The target is an isochorismatase-like domain-containing protein.

Target sequence: MLNHAALIIIDVQEAFNLPYWGTRNNLFAEENMKILLEEWRKRELLVIHIQHVNKENVESMFHLDAETVRFKKEVRPLPGEIIIQKVVNSAFIGTNLEEILRVKDYTSLVVVGLTTNHCVETTTRMSGNLGFTTYVVSDATATFNRIGPDGTEYSAEDIHNMTLVNLHDEFAAIVTAKEILKTISIK

Starting minibinder sequence: MSAEDRETAEKKLKVLMMPVLRVTRLIDDLEDAGDGSDATADRLASLREVAESINDVMRELYRYLRQ

Backbone model:
């Protein structure tokens, strides 16, 4: 139920503002994340910030000491909010995320963040397999154009939509930020 | 283009990305601390457009290097 759901904010970090990544979809995704985060804070529901880090490569844009590892301003954690660092795509691997959710009796997750087809997808698939009722907020996640193995360029929007197709009704319910806000407002 | 030339160009792009990120962050900080005057807001908006233009060029260079 959304009245007791954890907001999982995946990898919303300054590294993804770098031109390295190329063209992106959902340019307002971070504003939608901010709106959802404000609602979660207002309701005193569980918020978990996932931070992707690289502990080995000092030249990585995700290295622990890189300026680009920082959270984007739209989702800047408040004191007392949980931050979980991960070194792989799933937020559950090598972390205490599942333990935190189980101890606090959260069985529903609302997932937002970056990128749709990598850390969001991997974490969502694992969340579904672990038995959590999982919602992915389609307009609060985003991705980038990619070159396929045959050299074909795929748009961020096509990659995003196909990812959501593959998650839908198998690992997660696909919703919009507006739908989440409407549902959580119902008394 | 040789693999060595591509690697050198990508290293130079990485070096350029960091100052632009730092300028963008400074613009954000100044907006948050601002006095609310229209003149200050206009100057900060102009600086943001400059940073975005530089990022656009860098994005195009990355696309070129990956072809």
């Amino acid at each position: 139920m959304l009245n007791h759901a954890a907001l999982i904010i995946i990898d919303v970090q300054e590294a993804f503002n770098l031109p390295y990544w190329g063209t992106r979809n959902n340019l307002f995704a971070e504003e939608n994340m901010k709106i959802l985060l404000e609602e979660w804070r207002k309701r005193e529901l569980l918020v978990i910030h996932i931070q992707h880090v690289n502990k080995e490569n000092v030249e990585s844009m995700f290295h622990l000491d890189a300026e680009t590892v920082r959270f984007k301003k739209e989702v800047r954690p408040l004191p007392g909010e949980i931050i979980i660092q991960k070194v792989v795509n799933s937020a559950f691997i090598g972390t205490n995320l599942e333990e935190i959710l189980r101890v606090k009796d959260y069985t529903s997750l609302v997932v937002v963040g970056l990128t749709t087809n990598h850390c969001v997808e991997t974490t969502t698939r694992m969340s579904g397999n672990l038995g959590f009722t999982t919602y992915v907020v389609s307009d609060a996640t985003a991705t980038f154009n990619r070159i396929g193995p045959d050299g074909t360029e795929y748009s961020a929007e096509d990659i995003h939509n196909m990812t959501l197709v593959n998650l839908h009704d198998e690992f997660a319910a696909i919703v919009t930020a507006k739908e989440i806000l409407k549902t959580i407002s119902i008394k | 283009m040789s693999a060595e030339d591509r690697e050198t160009a990508e290293k130079k792009l990485k070096v350029l990305m960091m100052p632009v990120l730092r300028v963008t962050r400074l613009i954000d900080d100044l907006e948050d601390a601002g006095d609310g005057s229209d003149a200050t807001a206009d100057r900060l908006a102009s600086l943001r457009e400059v940073a975005e233009s530089i990022n656009d060029v860098m994005r195009e260079l990355y696309r070129y290097l990956r072809q």

All structures and binding effects here are computed rather than measured, and may be mistaken.

The first variant makes the changes K14R+M17V+N55L+Y62V in the starting binder, our initial baseline. The binder's Lys14 hydrogen-bonds to the backbone of target Glu59, while its Met17, Asn55 and Tyr62 gather around the target's Leu18, Pro19 and Tyr20. This variant is predicted to engage the target far less strongly than the baseline. No reliable bound structure emerges. The short valines may leave that nonpolar patch poorly covered, though no single change can be blamed.

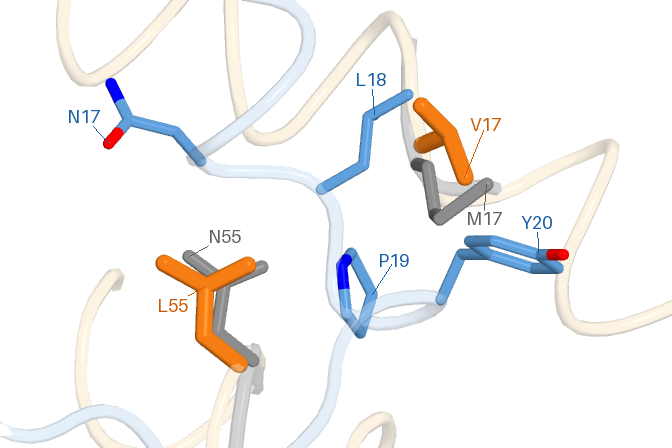
M17V and N55L beside target Leu18, Pro19 and Tyr20, with old side chains gray, new ones orange and target residues blue. The close-ups each come from a single predicted structure, whose polar contacts are dashed; the text goes by what most predictions agree on, which may be fewer bonds.

M17E replaces the first-helix methionine that rests against target Leu18, Pro19 and Tyr20. By prediction, it may render the binder far less potent at binding. The glutamate cannot be placed with confidence. In this sequence context, bringing a charge against a nonpolar surface may cost more than it returns.

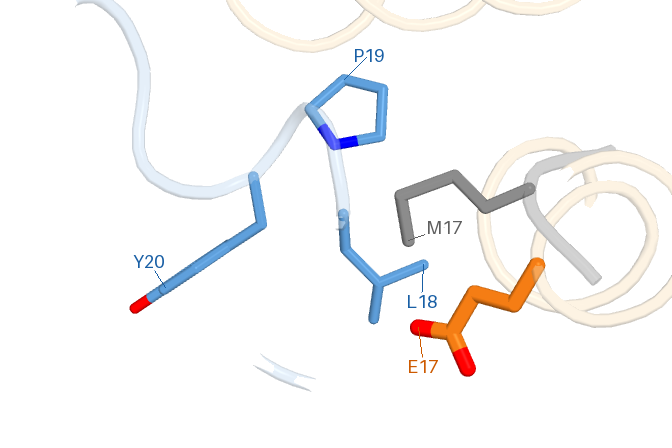
M17E beside target Leu18, Pro19 and Tyr20.

R22V removes a first-helix arginine that lies against target Glu67 and forms a salt bridge with it. Predicted affinity declines steeply from the baseline. The binding arrangement becomes uncertain, plausibly because valine has neither the reach nor the charge to pair with that glutamate.

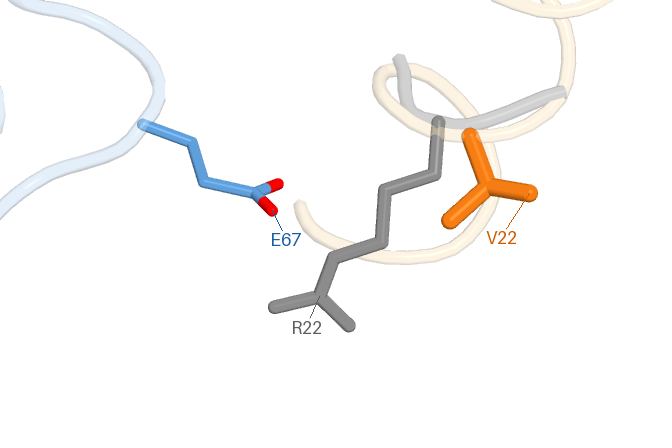
R22V near target Glu67, with the variant laid onto the earlier design's pose.

On the second helix, R59S shortens an arginine that touches target Pro19 and Gly22. The change is estimated to diminish binding. There is no dependable complex to inspect, but serine is probably too small to cover the same surface.

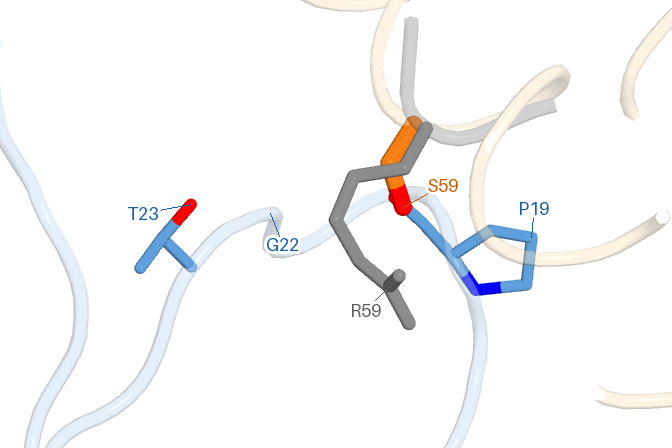
R59S beside target Pro19, Gly22 and Thr23.

E10L+G36L+A39D+R59Q alters the same arginine, along with three binder positions that have no steady target contact. Engineered into the baseline, these changes greatly loosen modelled binding. The new contacts are unresolved. Losing Arg59 may contribute, but so may replacing the binder's loop residue Gly36, since glycine allows turns that leucine resists.

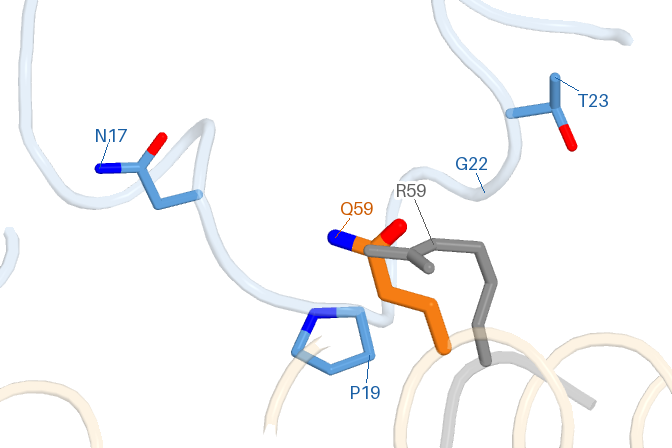
R59Q near target Pro19, Gly22 and Thr23.

M58L exchanges a second-helix methionine that sits against target Pro19. With M58L in place, the binder is predicted to outbind the baseline, and the change is carried forward. Leu58 still touches Pro19, and the binder's Arg59 gains a hydrogen bond to the backbone of target Gly22. Leucine is less flexible than methionine and may seat this part of the helix more firmly on the proline ring.

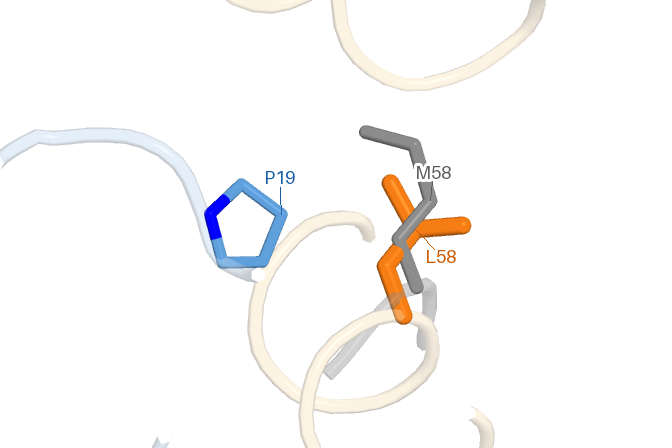
M58L beside target Pro19.

L21F enlarges a first-helix leucine that, in the current baseline, contacts target Leu18. The variant engages the target more strongly in the prediction and becomes the baseline. Phe21 reaches target Glu14, Leu18, Glu67 and Thr68. Meanwhile, binder Arg25 loses its packing and salt bridge with target Glu67, and binder Asp28 no longer presses against target Lys73. The broad ring seems to fill enough space to outweigh those losses.

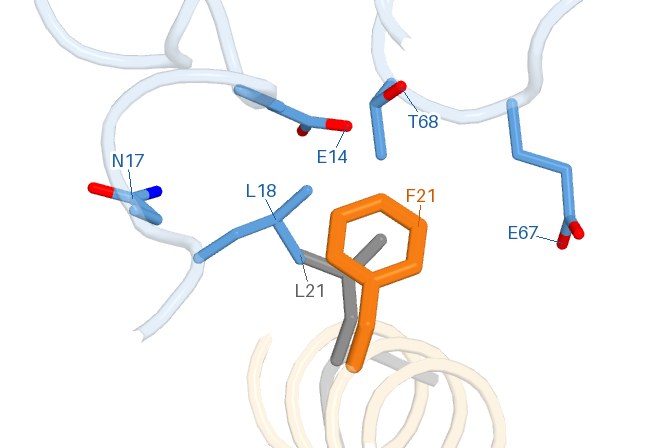
L21F among target Glu14, Leu18, Glu67 and Thr68.

N55W puts an aromatic side chain on the second helix, where asparagine touches target Pro19. Computed affinity falls far below the baseline. No convincing complex forms. Although aromatic rings often stack well on proline, tryptophan may be too bulky for this spot.

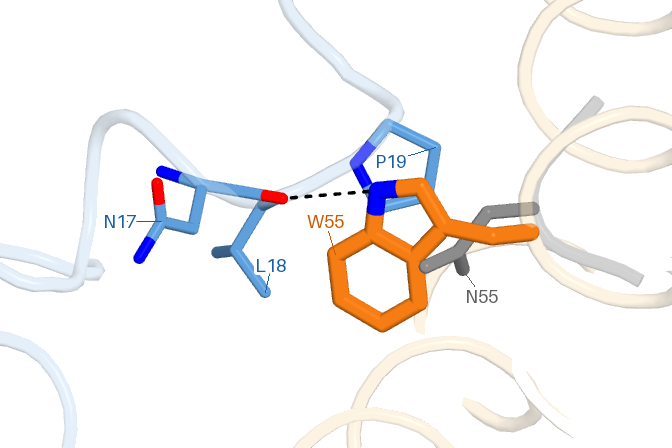
N55W near target Asn17, Leu18 and Pro19.

E49A trims a second-helix glutamate with no lasting target contact. Binding is estimated to be about the same, and the baseline keeps Glu49. Alanine also stays clear of the target, which probably explains the indifference.

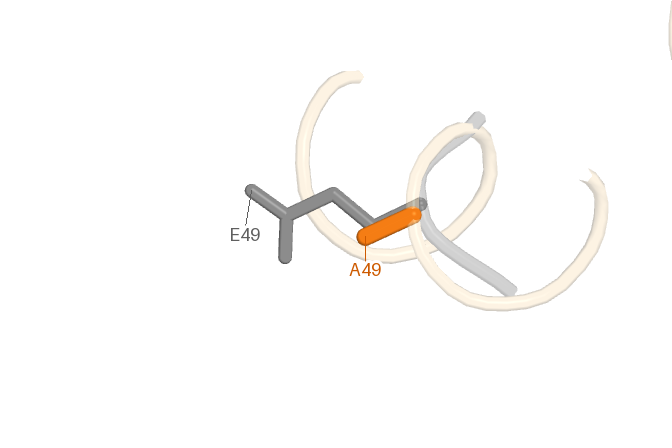
E49A, with no target residue close enough to be drawn.

R25P+L58Y+R63Y+R66L spans both helices. Binder Arg25 forms a salt bridge with target Glu14, hydrogen-bonds to the backbone of target Glu67 and lies against target Arg70, a like charge. The binder's Leu58, Arg63 and Arg66 meet target Pro19, Glu153 and Tyr20, respectively. Together, the changes sharply loosen predicted binding. The bound arrangement is unclear. Proline could disrupt the first helix, and the arginines' polar interactions are forfeited, but these effects cannot be separated.

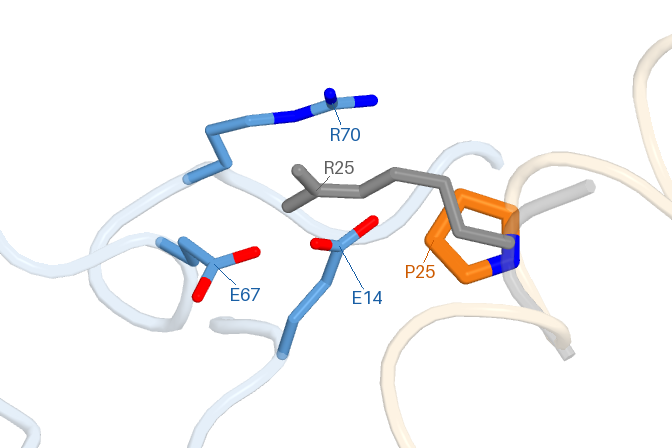
R25P near target Glu14, Glu67 and Arg70, with the variant laid onto the earlier design's pose.

K14Y+M17F+F21Y+R22K reworks the first helix. Here the binder's Lys14 and Arg22 pair with target Glu59 and Glu67, while its Met17 and Phe21 both touch target Leu18 and other nearby residues. With these changes, the binder is expected to underperform the baseline by a wide margin. Without a trustworthy structure, crowding by the added rings and burial of a tyrosine hydroxyl remain only possible explanations.

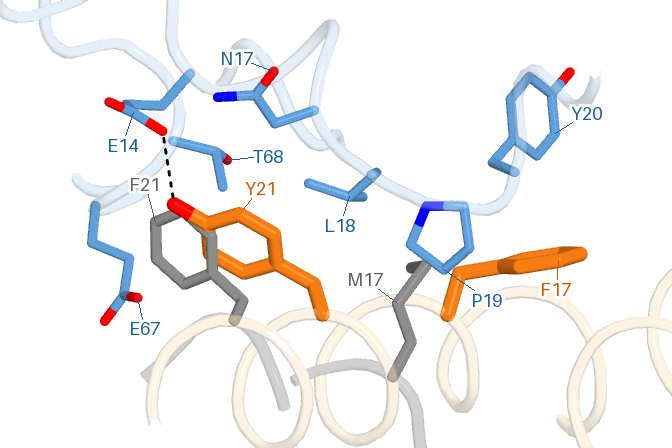
F21Y and M17F near target Glu14, Leu18, Pro19, Tyr20, Glu67 and Thr68.

Q67F changes the binder's terminal glutamine, which only grazes target Ile147. The variant is predicted to engage the target about as strongly as the baseline and is not kept. Phenylalanine does settle against Ile147, but a contact made from a mobile chain end may be worth little.

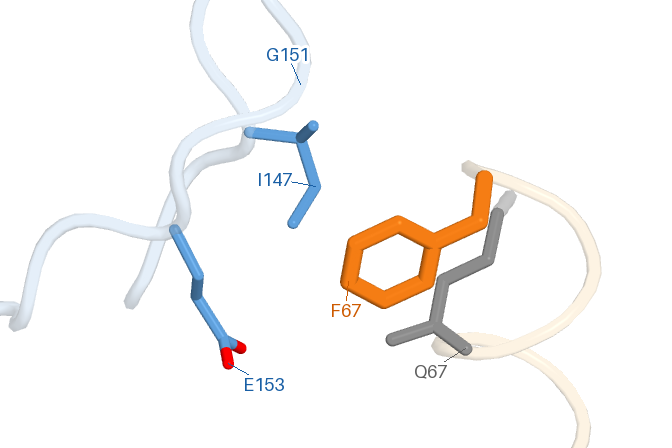
Q67F near target Ile147, Gly151 and Glu153.

Now consider K14H+M17E+L26A+A41L. Binder Lys14 makes a salt bridge and a backbone hydrogen bond with target Glu59, and binder Met17 covers target Leu18, Pro19 and Tyr20. The other two positions make no steady target contact. The combination is predicted to make the binder more potent at binding, and all four changes enter the baseline. His14 merely brushes target Leu18, while binder Glu17 lies against target Leu18 and Pro19 and hydrogen-bonds to the backbone of Tyr20.

The glutamate's carbon stem may supply packing while its tip finds a polar partner. Recall, though, that M17E alone fared very poorly in the starting design. Either the accompanying changes or the earlier M58L and L21F could account for the difference, and the contacts do not settle which.

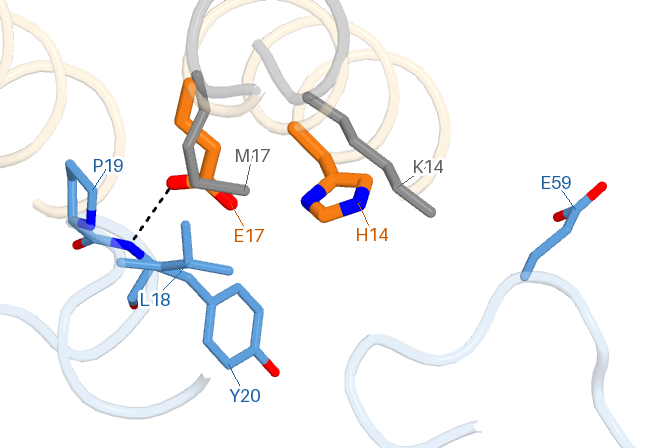
M17E and K14H near target Leu18, Pro19, Tyr20 and Glu59.

R22Y returns to the arginine that pairs with target Glu67. Predicted affinity declines from the baseline. Tyrosine still touches Glu67 but cannot form a salt bridge, and binder Met18 loses its contact with that glutamate. Binder Arg25 picks up a salt bridge there, apparently without making up the loss. Taken with R22V, this suggests that the charge at position 22 matters.

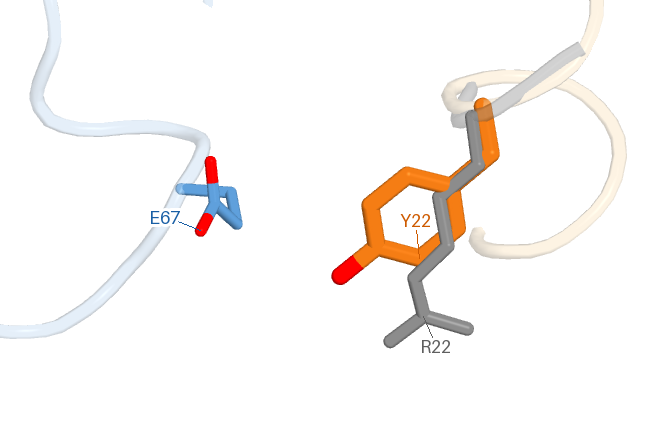
R22Y beside target Glu67.

R25M+Y62P+R66V+Q67K replaces the arginine paired with target Glu14, the tyrosine covering target Pro19 and Tyr20, the arginine bonded to target Tyr20's backbone, and the glutamine skimming target Ile147 and Glu153. The set is estimated to diminish binding severely. Its contacts cannot be assigned reliably. Lost polar interactions and a proline in the second helix are both plausible causes.

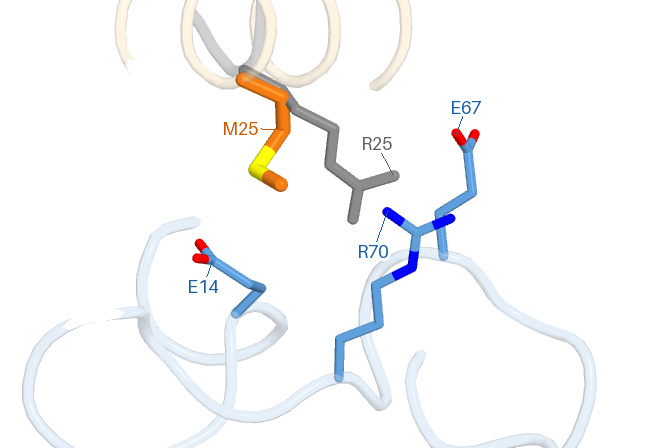
R25M near target Glu14, Glu67 and Arg70.

The best design overall carries K14H+M17E+L21F+L26A+A41L+M58L and is predicted to bind far better than the starting design.

Final sequence: MSAEDRETAEKKLHVLEMPVFRVTRAIDDLEDAGDGSDATLDRLASLREVAESINDVLRELYRYLRQ

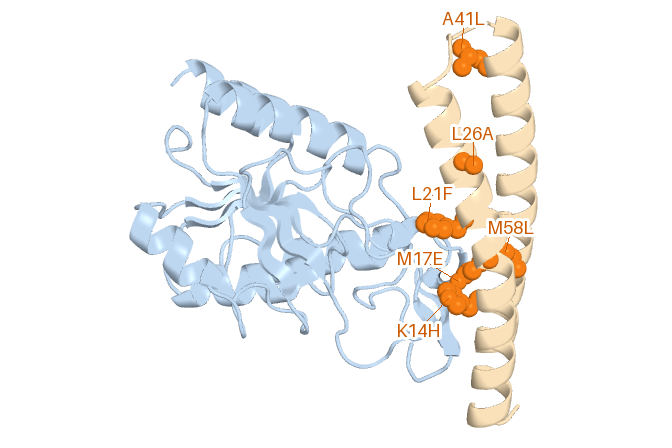
The final complex, with the target pale blue, the binder pale orange and side chains that differ from the start as orange spheres.

The predictions favor a binder that closely covers the target's Leu18, Pro19 and Tyr20. On the binder, the clearest preferences are phenylalanine at 21, leucine at 58, a modest side chain such as asparagine at 55, and a long arginine at 59. Its Met18 and Tyr62 add packing, though neither is tested alone. Position 17 accepts methionine or, in a suitable context, glutamate.

Around this patch, the predictions favor complementary charges, above all binder Arg22 against target Glu67. In the final model, the binder's Lys11, Arg25, Asp28 and Arg63 also pair with target Glu59, Glu14, Lys73 and Glu153, respectively, and its Arg66 bonds to the backbone of target Tyr20. The results argue against uncharged replacements at binder position 22, a very short side chain at 59, tryptophan at 55 and, less certainly, proline within either helix or several added rings on the first.